# Changing an antibody Fv against a YCII-related protein

The target is a YCII-related domain-containing protein from a Chloroflexota bacterium, possibly just one domain of it. Its site combines helices and loops, with charged and polar side chains beside hydrophobic ones.

Target: MITNQEDNMKYVLLYHGQAAENDQQRAAGMQAMASWYRQLGTALADGGAPFTGATRTVSSNGAEDGGLGPAPTGYSILEAGSLAEATEIAKGCPLLRSGRKAVLYETFKAM

Starting Fv, heavy chain (HC) and light chain (LC): VH: EVQLVESGGGLVQPGGSLRLSCAASGFTFSVYAMSWVRQAPGKGLEWVSVIYPRGDTDYADSVKGRFTISRHNSKNTLYLQMNSLRAEDTAVYYCARLHPDDPVWGQGTTVTVSS VL: DIVMTQSPSFLSASVGDRVTITCRASQGLILSSMAWYQQKPGKAPKLLIYAGSVLQSGVPSRFSGSGSGTEFTLTISSLQPEDFATYYCQQESIYSPPTFGQGTKLEIK

In silico complex, binder last:
């Protein structure tokens, strides 16, 4: 049984798209993201981290190098009262201005 | 077009109260942190308060306990309730979205605290 | 809170001069946390430089920002008549509310 003792749920935001092409672009992007994180206040549960690109796919039969499908490049975790609210928050993410996309996954508290 | 328009300034005696409003348009107000910044006559800019998308707030020490920031997201409106006003609160009060690469400022509303 | 102290508080200069305004932070900051604003009488502040050195759209290339540690500068390479205003630095560290310097008033000599 899923209980909703809190109105807030966590939303995993996975970033996709190209890394910055040079150090100047990377630094500007990191500052924009840091400022966005500050502006979120408690809506940001976890600022997350960029991914290294190293992946393993693990199954009952063992592990293989690589992932399943297009790999995200990083993550953040938002806290919001609904998917709609989380979506509106995510639209403010600076990474989207470069044509990059992010996918938002709604979670729930399992019993 | 993104706009912020303040109102509610005026002349008030020390110890009095005043409520400022800021009407926002041209952006999704509910997902941005919103701030009040003031500027006393002939002085610099002083951050006063911020309210975040989920309603959490912070205040400058000089106003803490006397001022209350609030927002009404469906009306796209930011408020500042100012109580126990002092002469040093005399300033132009700006409504601001202090975004790092896309800040938006209102034109300001003047509060004068004088006997 | 991070205290920002500007110098000079007042500057008199002629058209064509090179002008440098300094902002000192009460603790070390990375350059990309710095912004610079211009304000003319009766107007709201206008962003000139963000992320320490990136010019806002429409800002002339005569403006530049630099610095490191606790000391950051705004430079106007050749002063123009429209540059007479008050200038403010601002820090946007994730560890502090945004804070502003006290301002530098730039007047024509």
């Amino acid at each position: 049984m899923i209980t909703n003792q809190e109105d807030n749920m966590k939303y995993v935001l996975l970033y996709h798209g190209q890394a910055a092409e040079n150090d100047q672009q990377r630094a500007a992007g990191m500052q924009a993201m840091a400022s966005w994180y500050r502006q979120l206040g408690t809506a940001l549960a976890d600022g997350g981290a960029p991914f290294t690109g190293a992946t393993r796919t693990v199954s009952s039969n063992g592990a293989e190098d690589g992932g399943l499908g297009p790999a995200p490049t990083g993550y953040s975790i938002l806290e919001a009262g609904s998917l709609a609210e989380a979506t509106e928050i995510a639209k403010g993410c600076p990474l989207l201005r470069s044509g990059r996309k992010a996918v938002l996954y709604e979670t729930f508290k399992a019993m | 077009e993104v706009q912020l328009v303040e109102s509610g300034g005026g002349l008030v005696q020390p110890g009095g109260s005043l409520r400022l409003s800021c009407a926002a348009s041209g952006f999704t107000f509910s997902v941005y942190a919103m701030s009040w910044v003031r500027q006393a006559p002939g002085k610099g800019l002083e951050w006063v308060s911020v309210i975040y998308p989920r309603g959490d707030t912070d205040y400058a020490d000089s106003v803490k306990g006397r001022f209350t920031i609030s927002r009404h997201n469906s009306k796209n409106t930011l408020y500042l309730q100012m109580n126990s006003l002092r002469a040093e609160d005399t300033a132009v009060y700006y409504c601001a979205r202090l975004h790092p690469d896309d800040p938006v400022w209102g034109q300001g509303t003047t509060v004068t605290v004088s006997s | 809170d991070i205290v920002m102290t500007q110098s000079p508080s007042f500057l008199s200069a002629s058209v064509g001069d090179r002008v440098t305004i300094t902002c000192r932070a009460s603790q070390g900051l990375i350059l990309s946390s710095m912004a610079w604003y211009q304000q003319k009488p009766g107007k709201a502040p206008k962003l000139l430089i963000y992320a320490g050195s990136v010019l806002q759209s429409g800002v002339p290339s005569r403006f530049s920002g630099s610095g490191s540690g606790t000391e950051f500068t705004l430079t106007i390479s050749s002063l123009q008549p429209e540059d007479f205003a008050t200038y403010y630095c601002q820090q946007e560290s994730i560890y502090s509310p945004p804070t502003f310097g006290q301002g530098t008033k730039l007047e024509i000599k």

Numbering is sequential along each chain, and binder residues carry HC or LC. Every structure, and every gain or loss described, is a computational estimate rather than a measurement. Each trial modifies the incumbent, the best design so far.

## Trial 1: HC D101W, LC V54L

Problem: Do HC D101W and LC V54L reduce affinity?

Solution: Yes, predicted affinity decreases. Tryptophan cannot make the salt bridge from HC Asp101 to target Arg97, while LC Val54 has no steady contact to lose. The variant's placement is uncertain, so neither change can be singled out.

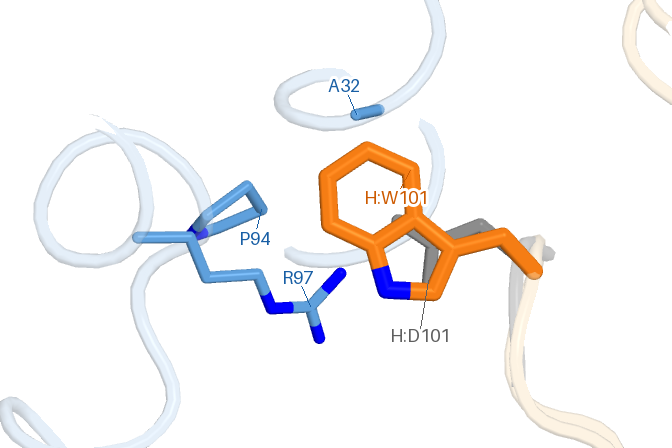
HC D101W overlaid on the earlier pose near target Ala32, Pro94 and Arg97, with old side chains gray, new ones orange and target residues blue. The close-ups each come from a single predicted structure, whose polar contacts are dashed; the text follows the consensus of the predictions, so the two can differ.

## Trial 2: HC R54G, HC D56P

Problem: Do HC R54G and D56P compromise recognition?

Solution: Yes, modelled recognition suffers. HC Arg54 hydrogen-bonds to target Asn8, packs against Ala43 and forms a salt bridge with Glu85; HC Asp56 hydrogen-bonds to target Thr42. Glycine and proline lack those polar groups, which may explain the loss.

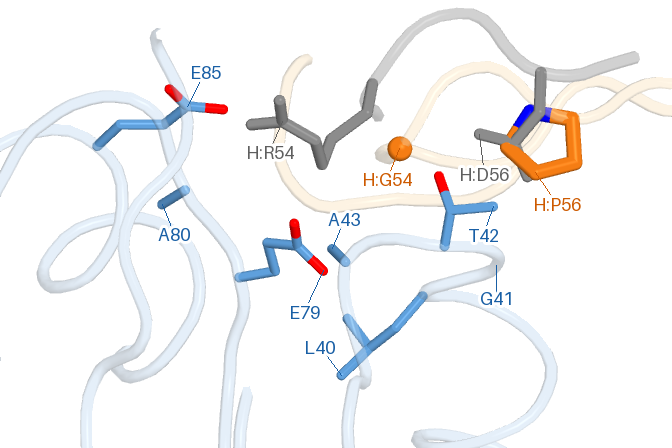
HC R54G and D56P overlaid on the earlier pose near target Thr42, Ala43 and Glu85.

## Trial 3: HC T28F, HC V31T, LC S93I

Problem: Could HC T28F, HC V31T and LC S93I tighten the hold?

Solution: No, a looser hold is predicted. HC Val31 rests against target Glu88 and Ile89, where threonine's hydroxyl may suit the hydrophobic contact less well. HC Thr28 and LC Ser93 only graze target Glu88 and Arg38, respectively.

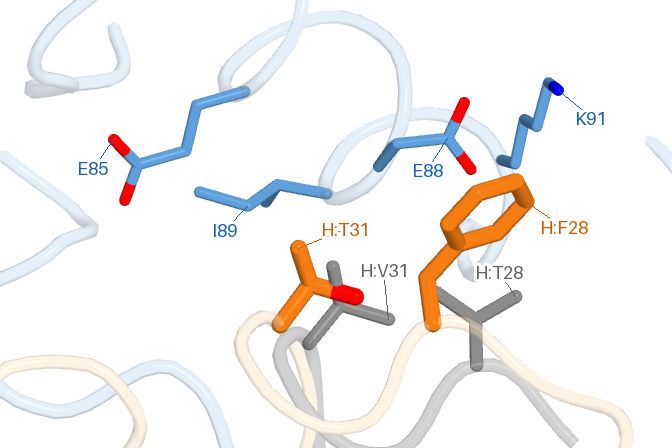
HC V31T and T28F near target Glu88 and Ile89.

## Trial 4: HC D56S, LC S33E

Problem: Suppose HC D56S and LC S33E are introduced. What happens to binding?

Solution: It is expected to weaken. Serine may be too short to keep HC Asp56's bonds to target Thr42, and glutamate adds charge where LC Ser33 brushes target Gln31. No reliable pose tests either idea.

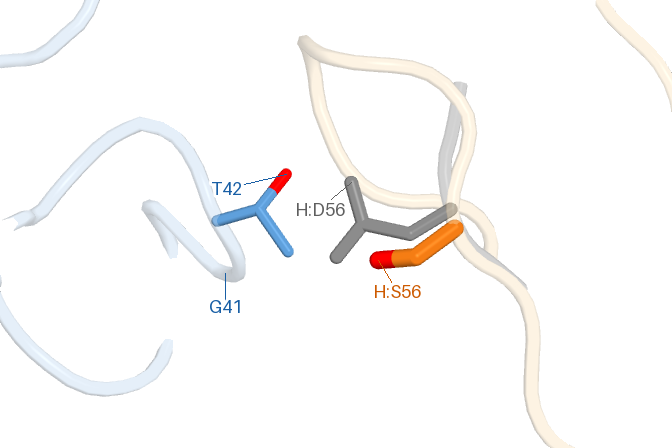
HC D56S overlaid on the earlier pose near target Gly41 and Thr42.

## Trial 5: HC A33S, HC D56N

Problem: Would dropping the HC A33S, D56N variant mean missing a better binder?

Solution: No, predicted binding declines. Serine adds polarity where HC Ala33 meets target Gln39, and asparagine removes HC Asp56's charge beside target Thr42. Either modest change could be responsible.

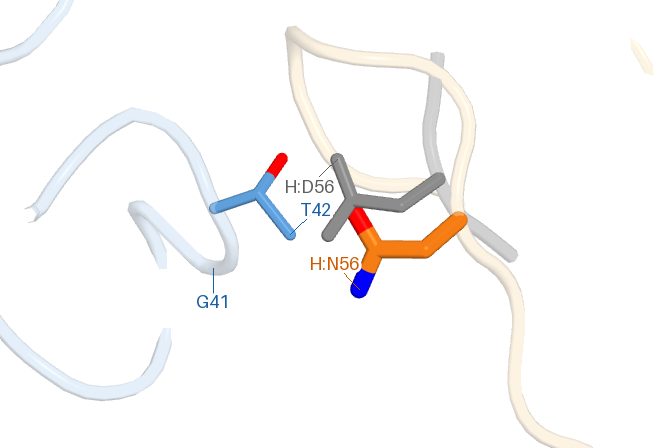
HC D56N near target Gly41 and Thr42.

## Trial 6: HC V31M, HC R54L

Problem: Is the HC V31M, R54L variant stronger or weaker than the incumbent?

Solution: Weaker, by prediction. Leucine cannot reproduce HC Arg54's salt bridge with target Glu85, and methionine may fit against target Glu88 and Ile89 less neatly than compact HC Val31.

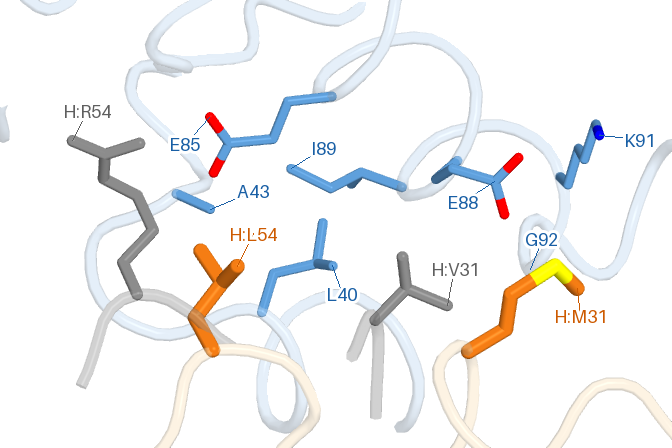
HC R54L and V31M near target Ala43, Glu85 and Ile89.

## Trial 7: HC R54K, LC I94L

Problem: Do HC R54K and LC I94L reduce affinity?

Solution: Yes, computed affinity falls. Lysine keeps the charge but lacks arginine's broad hydrogen-bonding group, perhaps needed to reach both target Asn8 and Glu85. LC Ile94, skimming target Ala34 and Arg38, also changes shape, so the cause stays open.

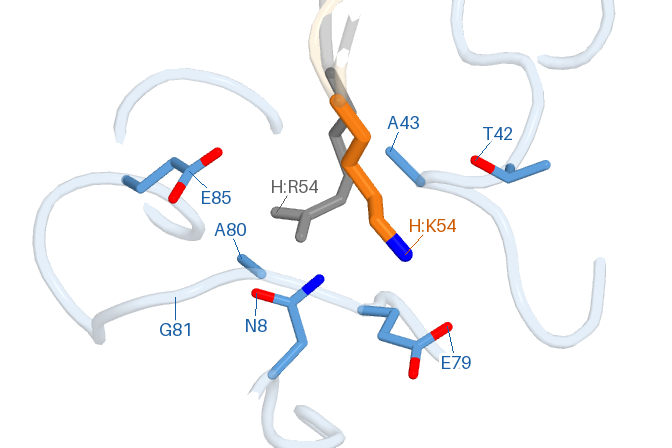
HC R54K near target Asn8, Ala43 and Glu85.

## Trial 8: HC T28F, LC S96D

Problem: Do HC T28F and LC S96D compromise recognition?

Solution: Yes, recognition is predicted to worsen. HC Thr28 lightly touches target Glu88, and LC Ser96 target Arg38. Aspartate near arginine sounds favorable, but no credible pose emerges, and these faint contacts do not explain the result.

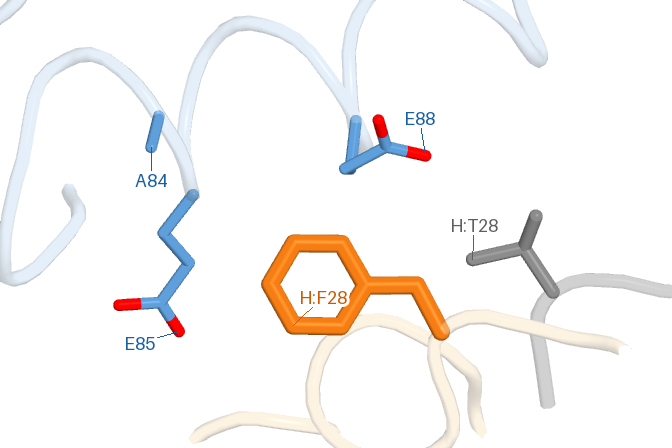
HC T28F near target Glu85 and Glu88.

## Trial 9: HC A33G, HC P100R, LC I94L

Problem: Could HC A33G, HC P100R and LC I94L tighten the hold?

Solution: No, the modelled hold loosens. Glycine removes HC Ala33's methyl beside target Gln39, and arginine may crowd the spot where HC Pro100 meets target Ser35. Leucine again replaces peripheral LC Ile94.

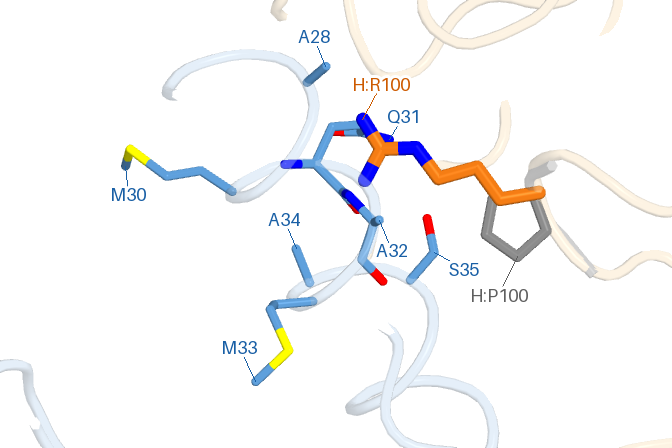
HC P100R overlaid on the earlier pose near target Gln31, Ala32 and Ser35.

## Trial 10: HC D101W, LC E92D, LC Y95G

Problem: Suppose HC D101W, LC E92D and LC Y95G are introduced. What happens to binding?

Solution: It is expected to improve, and this variant becomes the incumbent. HC Trp101 trades the salt bridge for packing against target Ala32, Pro94 and Arg97, a surface that plausibly suits a broad ring. LC Asp92 keeps the salt bridge to target Arg38, exchanging a backbone hydrogen bond for packing. LC position 95 makes no steady contact before or after.

Elsewhere, HC Thr28 gains a hydrogen bond to target Glu88, while LC Ser32 loses one to target Gln31. Since D101W also appears in trial 1, its value may depend on its companions.

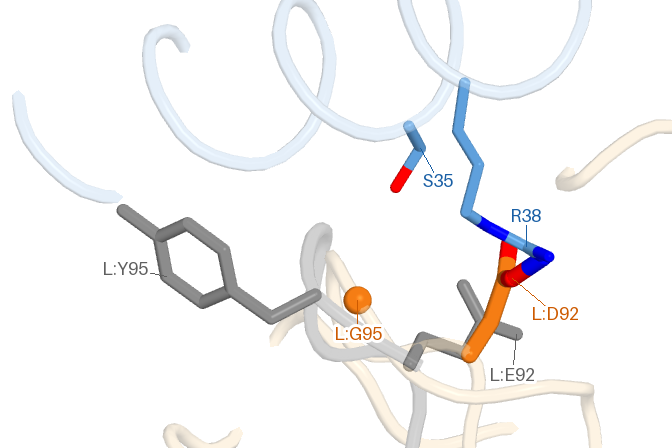
LC E92D and Y95G near target Ser35 and Arg38.

## Trial 11: HC T28H, HC W101D, LC S32F, LC S93W

Problem: Would dropping the variant with HC T28H, HC W101D, LC S32F and LC S93W mean missing a better binder?

Solution: No, computed binding declines. Aspartate cannot match HC Trp101's packing, and histidine may disturb HC Thr28's bond to target Glu88. Large rings also replace LC Ser32 and Ser93 beside target Gln31 and Arg38, so the cause cannot be isolated.

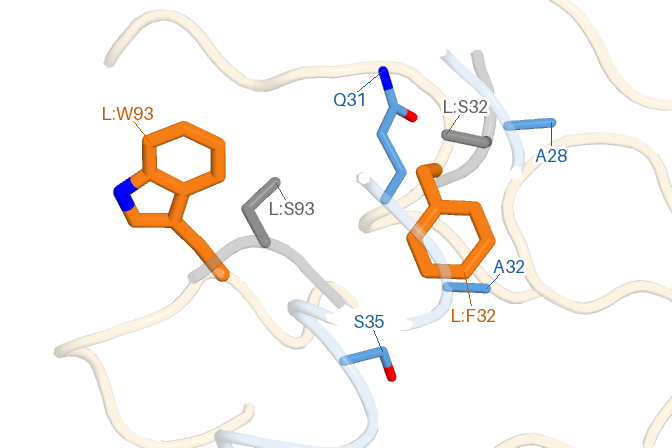
LC S32F and S93W near target Gln31, Ala32 and Ser35.

## Trial 12: HC T28N, HC P53T, LC P98S

Problem: Is the variant with HC T28N, HC P53T and LC P98S stronger or weaker than the incumbent?

Solution: Much weaker, by prediction. Asparagine may miss HC Thr28's bond to target Glu88. HC Pro53 only grazes target Gln39 and Leu40, and LC Pro98 target Arg38, but losing both prolines could loosen their loops.

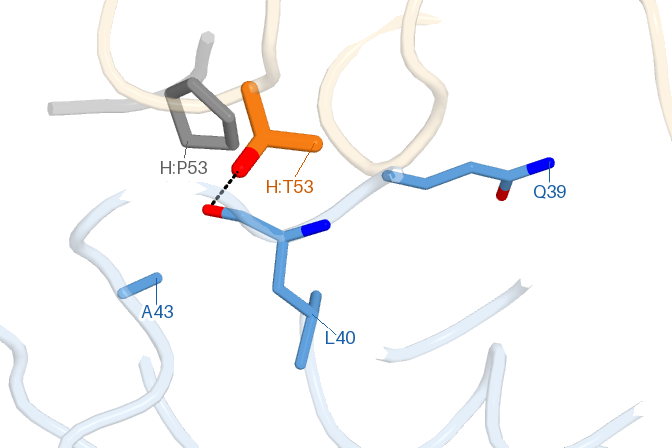
HC P53T near target Gln39, Leu40 and Ala43.

## Trial 13: HC D56Y, LC I30P, LC Y50L

Problem: Do HC D56Y, LC I30P and LC Y50L reduce affinity?

Solution: Yes, predicted affinity drops sharply. Tyrosine may be too bulky for HC Asp56's place against target Thr42. Proline could distort the loop where LC Ile30 brushes target Gln31. LC Tyr50, in the framework, has no steady contact to explain an effect.

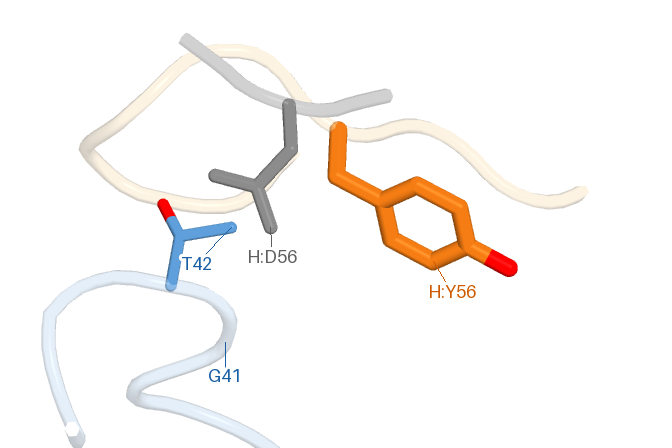
HC D56Y near target Gly41 and Thr42.

## Trial 14: HC Y32W, HC P53I, HC P100V, LC G52A

Problem: Do HC Y32W, HC P53I, HC P100V and LC G52A compromise recognition?

Solution: No, modelled recognition improves, giving a new incumbent with a shifted pose. HC Ile53 packs against target Leu40, Ala43 and Ile89 and forms a backbone-to-backbone hydrogen bond with Gln39. Unlike proline, isoleucine has a backbone NH; unlike trial 12's threonine, its side chain is wholly hydrophobic. That pairing may suit this patch, though no change is tested alone.

At HC position 100, contact moves from target Ser35 and Gln39 to Gln31 and Ala32. HC Trp32 just reaches target Gln39, and LC Ala52 makes no steady contact. HC Arg54 gains a hydrogen bond to target Glu79's backbone. HC Asp56 loses its bonds to target Thr42, so these appear dispensable in this pose.

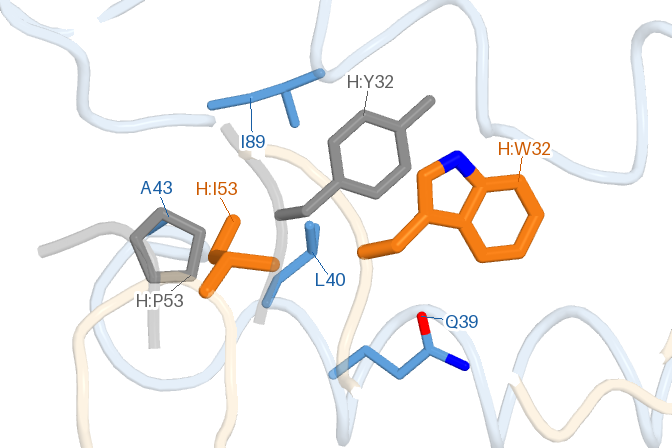
HC P53I and Y32W near target Gln39, Leu40, Ala43 and Ile89.

## Trial 15: HC A33L, LC Y50F, LC S53Q

Problem: Could HC A33L, LC Y50F and LC S53Q tighten the hold?

Solution: No, a far looser hold is predicted. Leucine may crowd target Gln39 where HC Ala33 fits. LC Tyr50, now against target Ala28, loses its hydroxyl, and glutamine may overshoot LC Ser53's hydrogen bond to target Gln24.

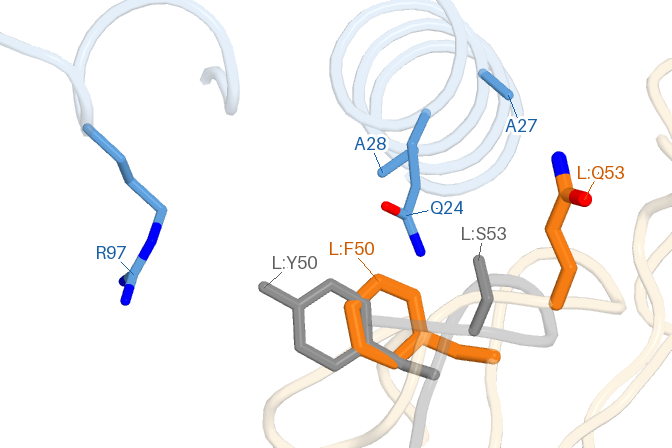
LC Y50F and S53Q near target Gln24, Ala28 and Arg97.

## Trial 16: LC M34N, LC I94V

Problem: Suppose LC M34N and I94V are introduced. What happens to binding?

Solution: It is expected to improve, and both changes join the incumbent. LC Val94 packs against target Ala34 as isoleucine does, and LC position 34 remains without steady contact. HC Ala33 gains a backbone hydrogen bond to target Gln39, while HC Ile53 loses its packing on target Ala43. The benefit may be indirect.

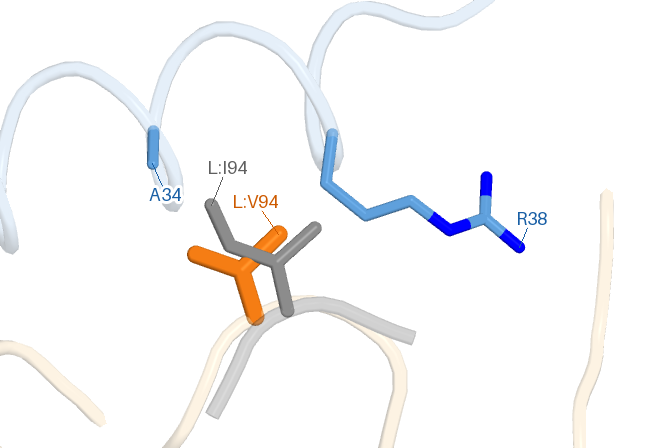
LC I94V near target Ala34 and Arg38.

## Trial 17: HC D58N, LC V54L

Problem: Would dropping the HC D58N, LC V54L variant mean missing a better binder?

Solution: Yes, predicted binding improves, and both changes are kept. Longer LC Leu54 extends valine's contact with target Gln24 to Gln25. This position has no steady contact going into trial 1, so the intervening changes may let leucine help. HC position 58 stays out of steady contact, but losing its charge could also contribute.

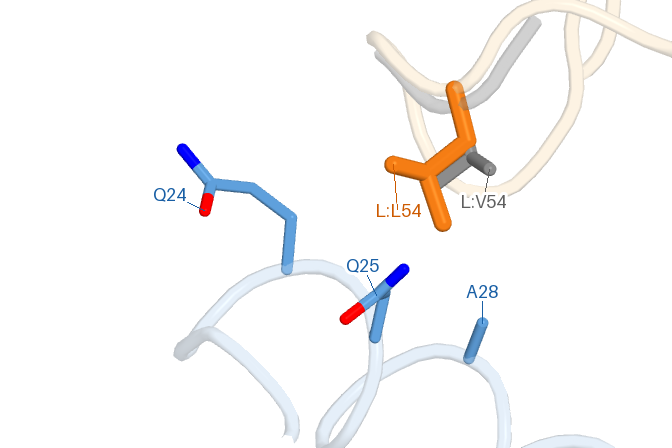
LC V54L near target Gln24, Gln25 and Ala28.

## The final design

The best design combines trials 10, 14, 16 and 17. It is predicted to be far better than the start, with a moderately confident interface.

Final Fv: VH: EVQLVESGGGLVQPGGSLRLSCAASGFTFSVWAMSWVRQAPGKGLEWVSVIYIRGDTNYADSVKGRFTISRHNSKNTLYLQMNSLRAEDTAVYYCARLHVWDPVWGQGTTVTVSS VL: DIVMTQSPSFLSASVGDRVTITCRASQGLILSSNAWYQQKPGKAPKLLIYAASLLQSGVPSRFSGSGSGTEFTLTISSLQPEDFATYYCQQDSVGSPPTFGQGTKLEIK

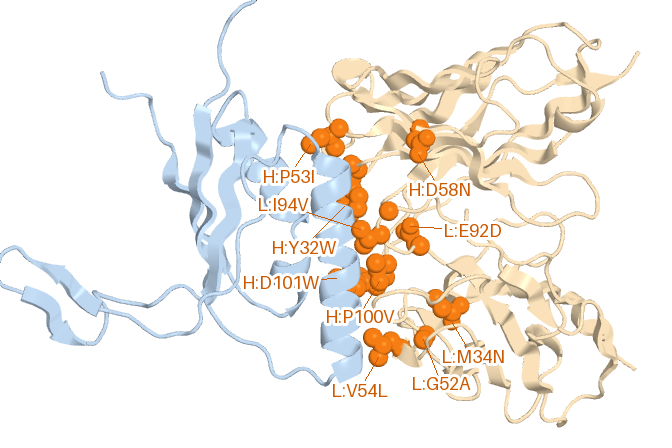
The final complex, target pale blue and binder pale orange, with side chains differing from the start as orange spheres.

## What this target wants

The predictions favor hydrophobic packing. HC Ile53 covers target Leu40, Ala43 and Ile89, with HC Val31 also against Ile89. A broad ring, HC Trp101, spans target Ala28, Gly29, Ala32, Pro94 and Arg97. Aliphatic HC Val100 and LC Leu31, Leu54 and Val94 line the target's helical surface between Gln24 and Ala34.

They also favor matched polar partners: HC Arg54 for target Glu85 and Glu79's backbone, LC Asp92 for target Arg38, HC Thr28 for target Glu88, and LC Tyr50 for target Arg97. The backbones of HC Ala33 and Ile53 hydrogen-bond to target Gln39.

The predictions discourage replacing HC Thr28, Val31, Ala33, Arg54 or Asp56, since every variant doing so fares worse. Those variants all carry several changes and lack dependable poses, so the warnings are provisional: a change that loses in one combination can be part of a gain in another.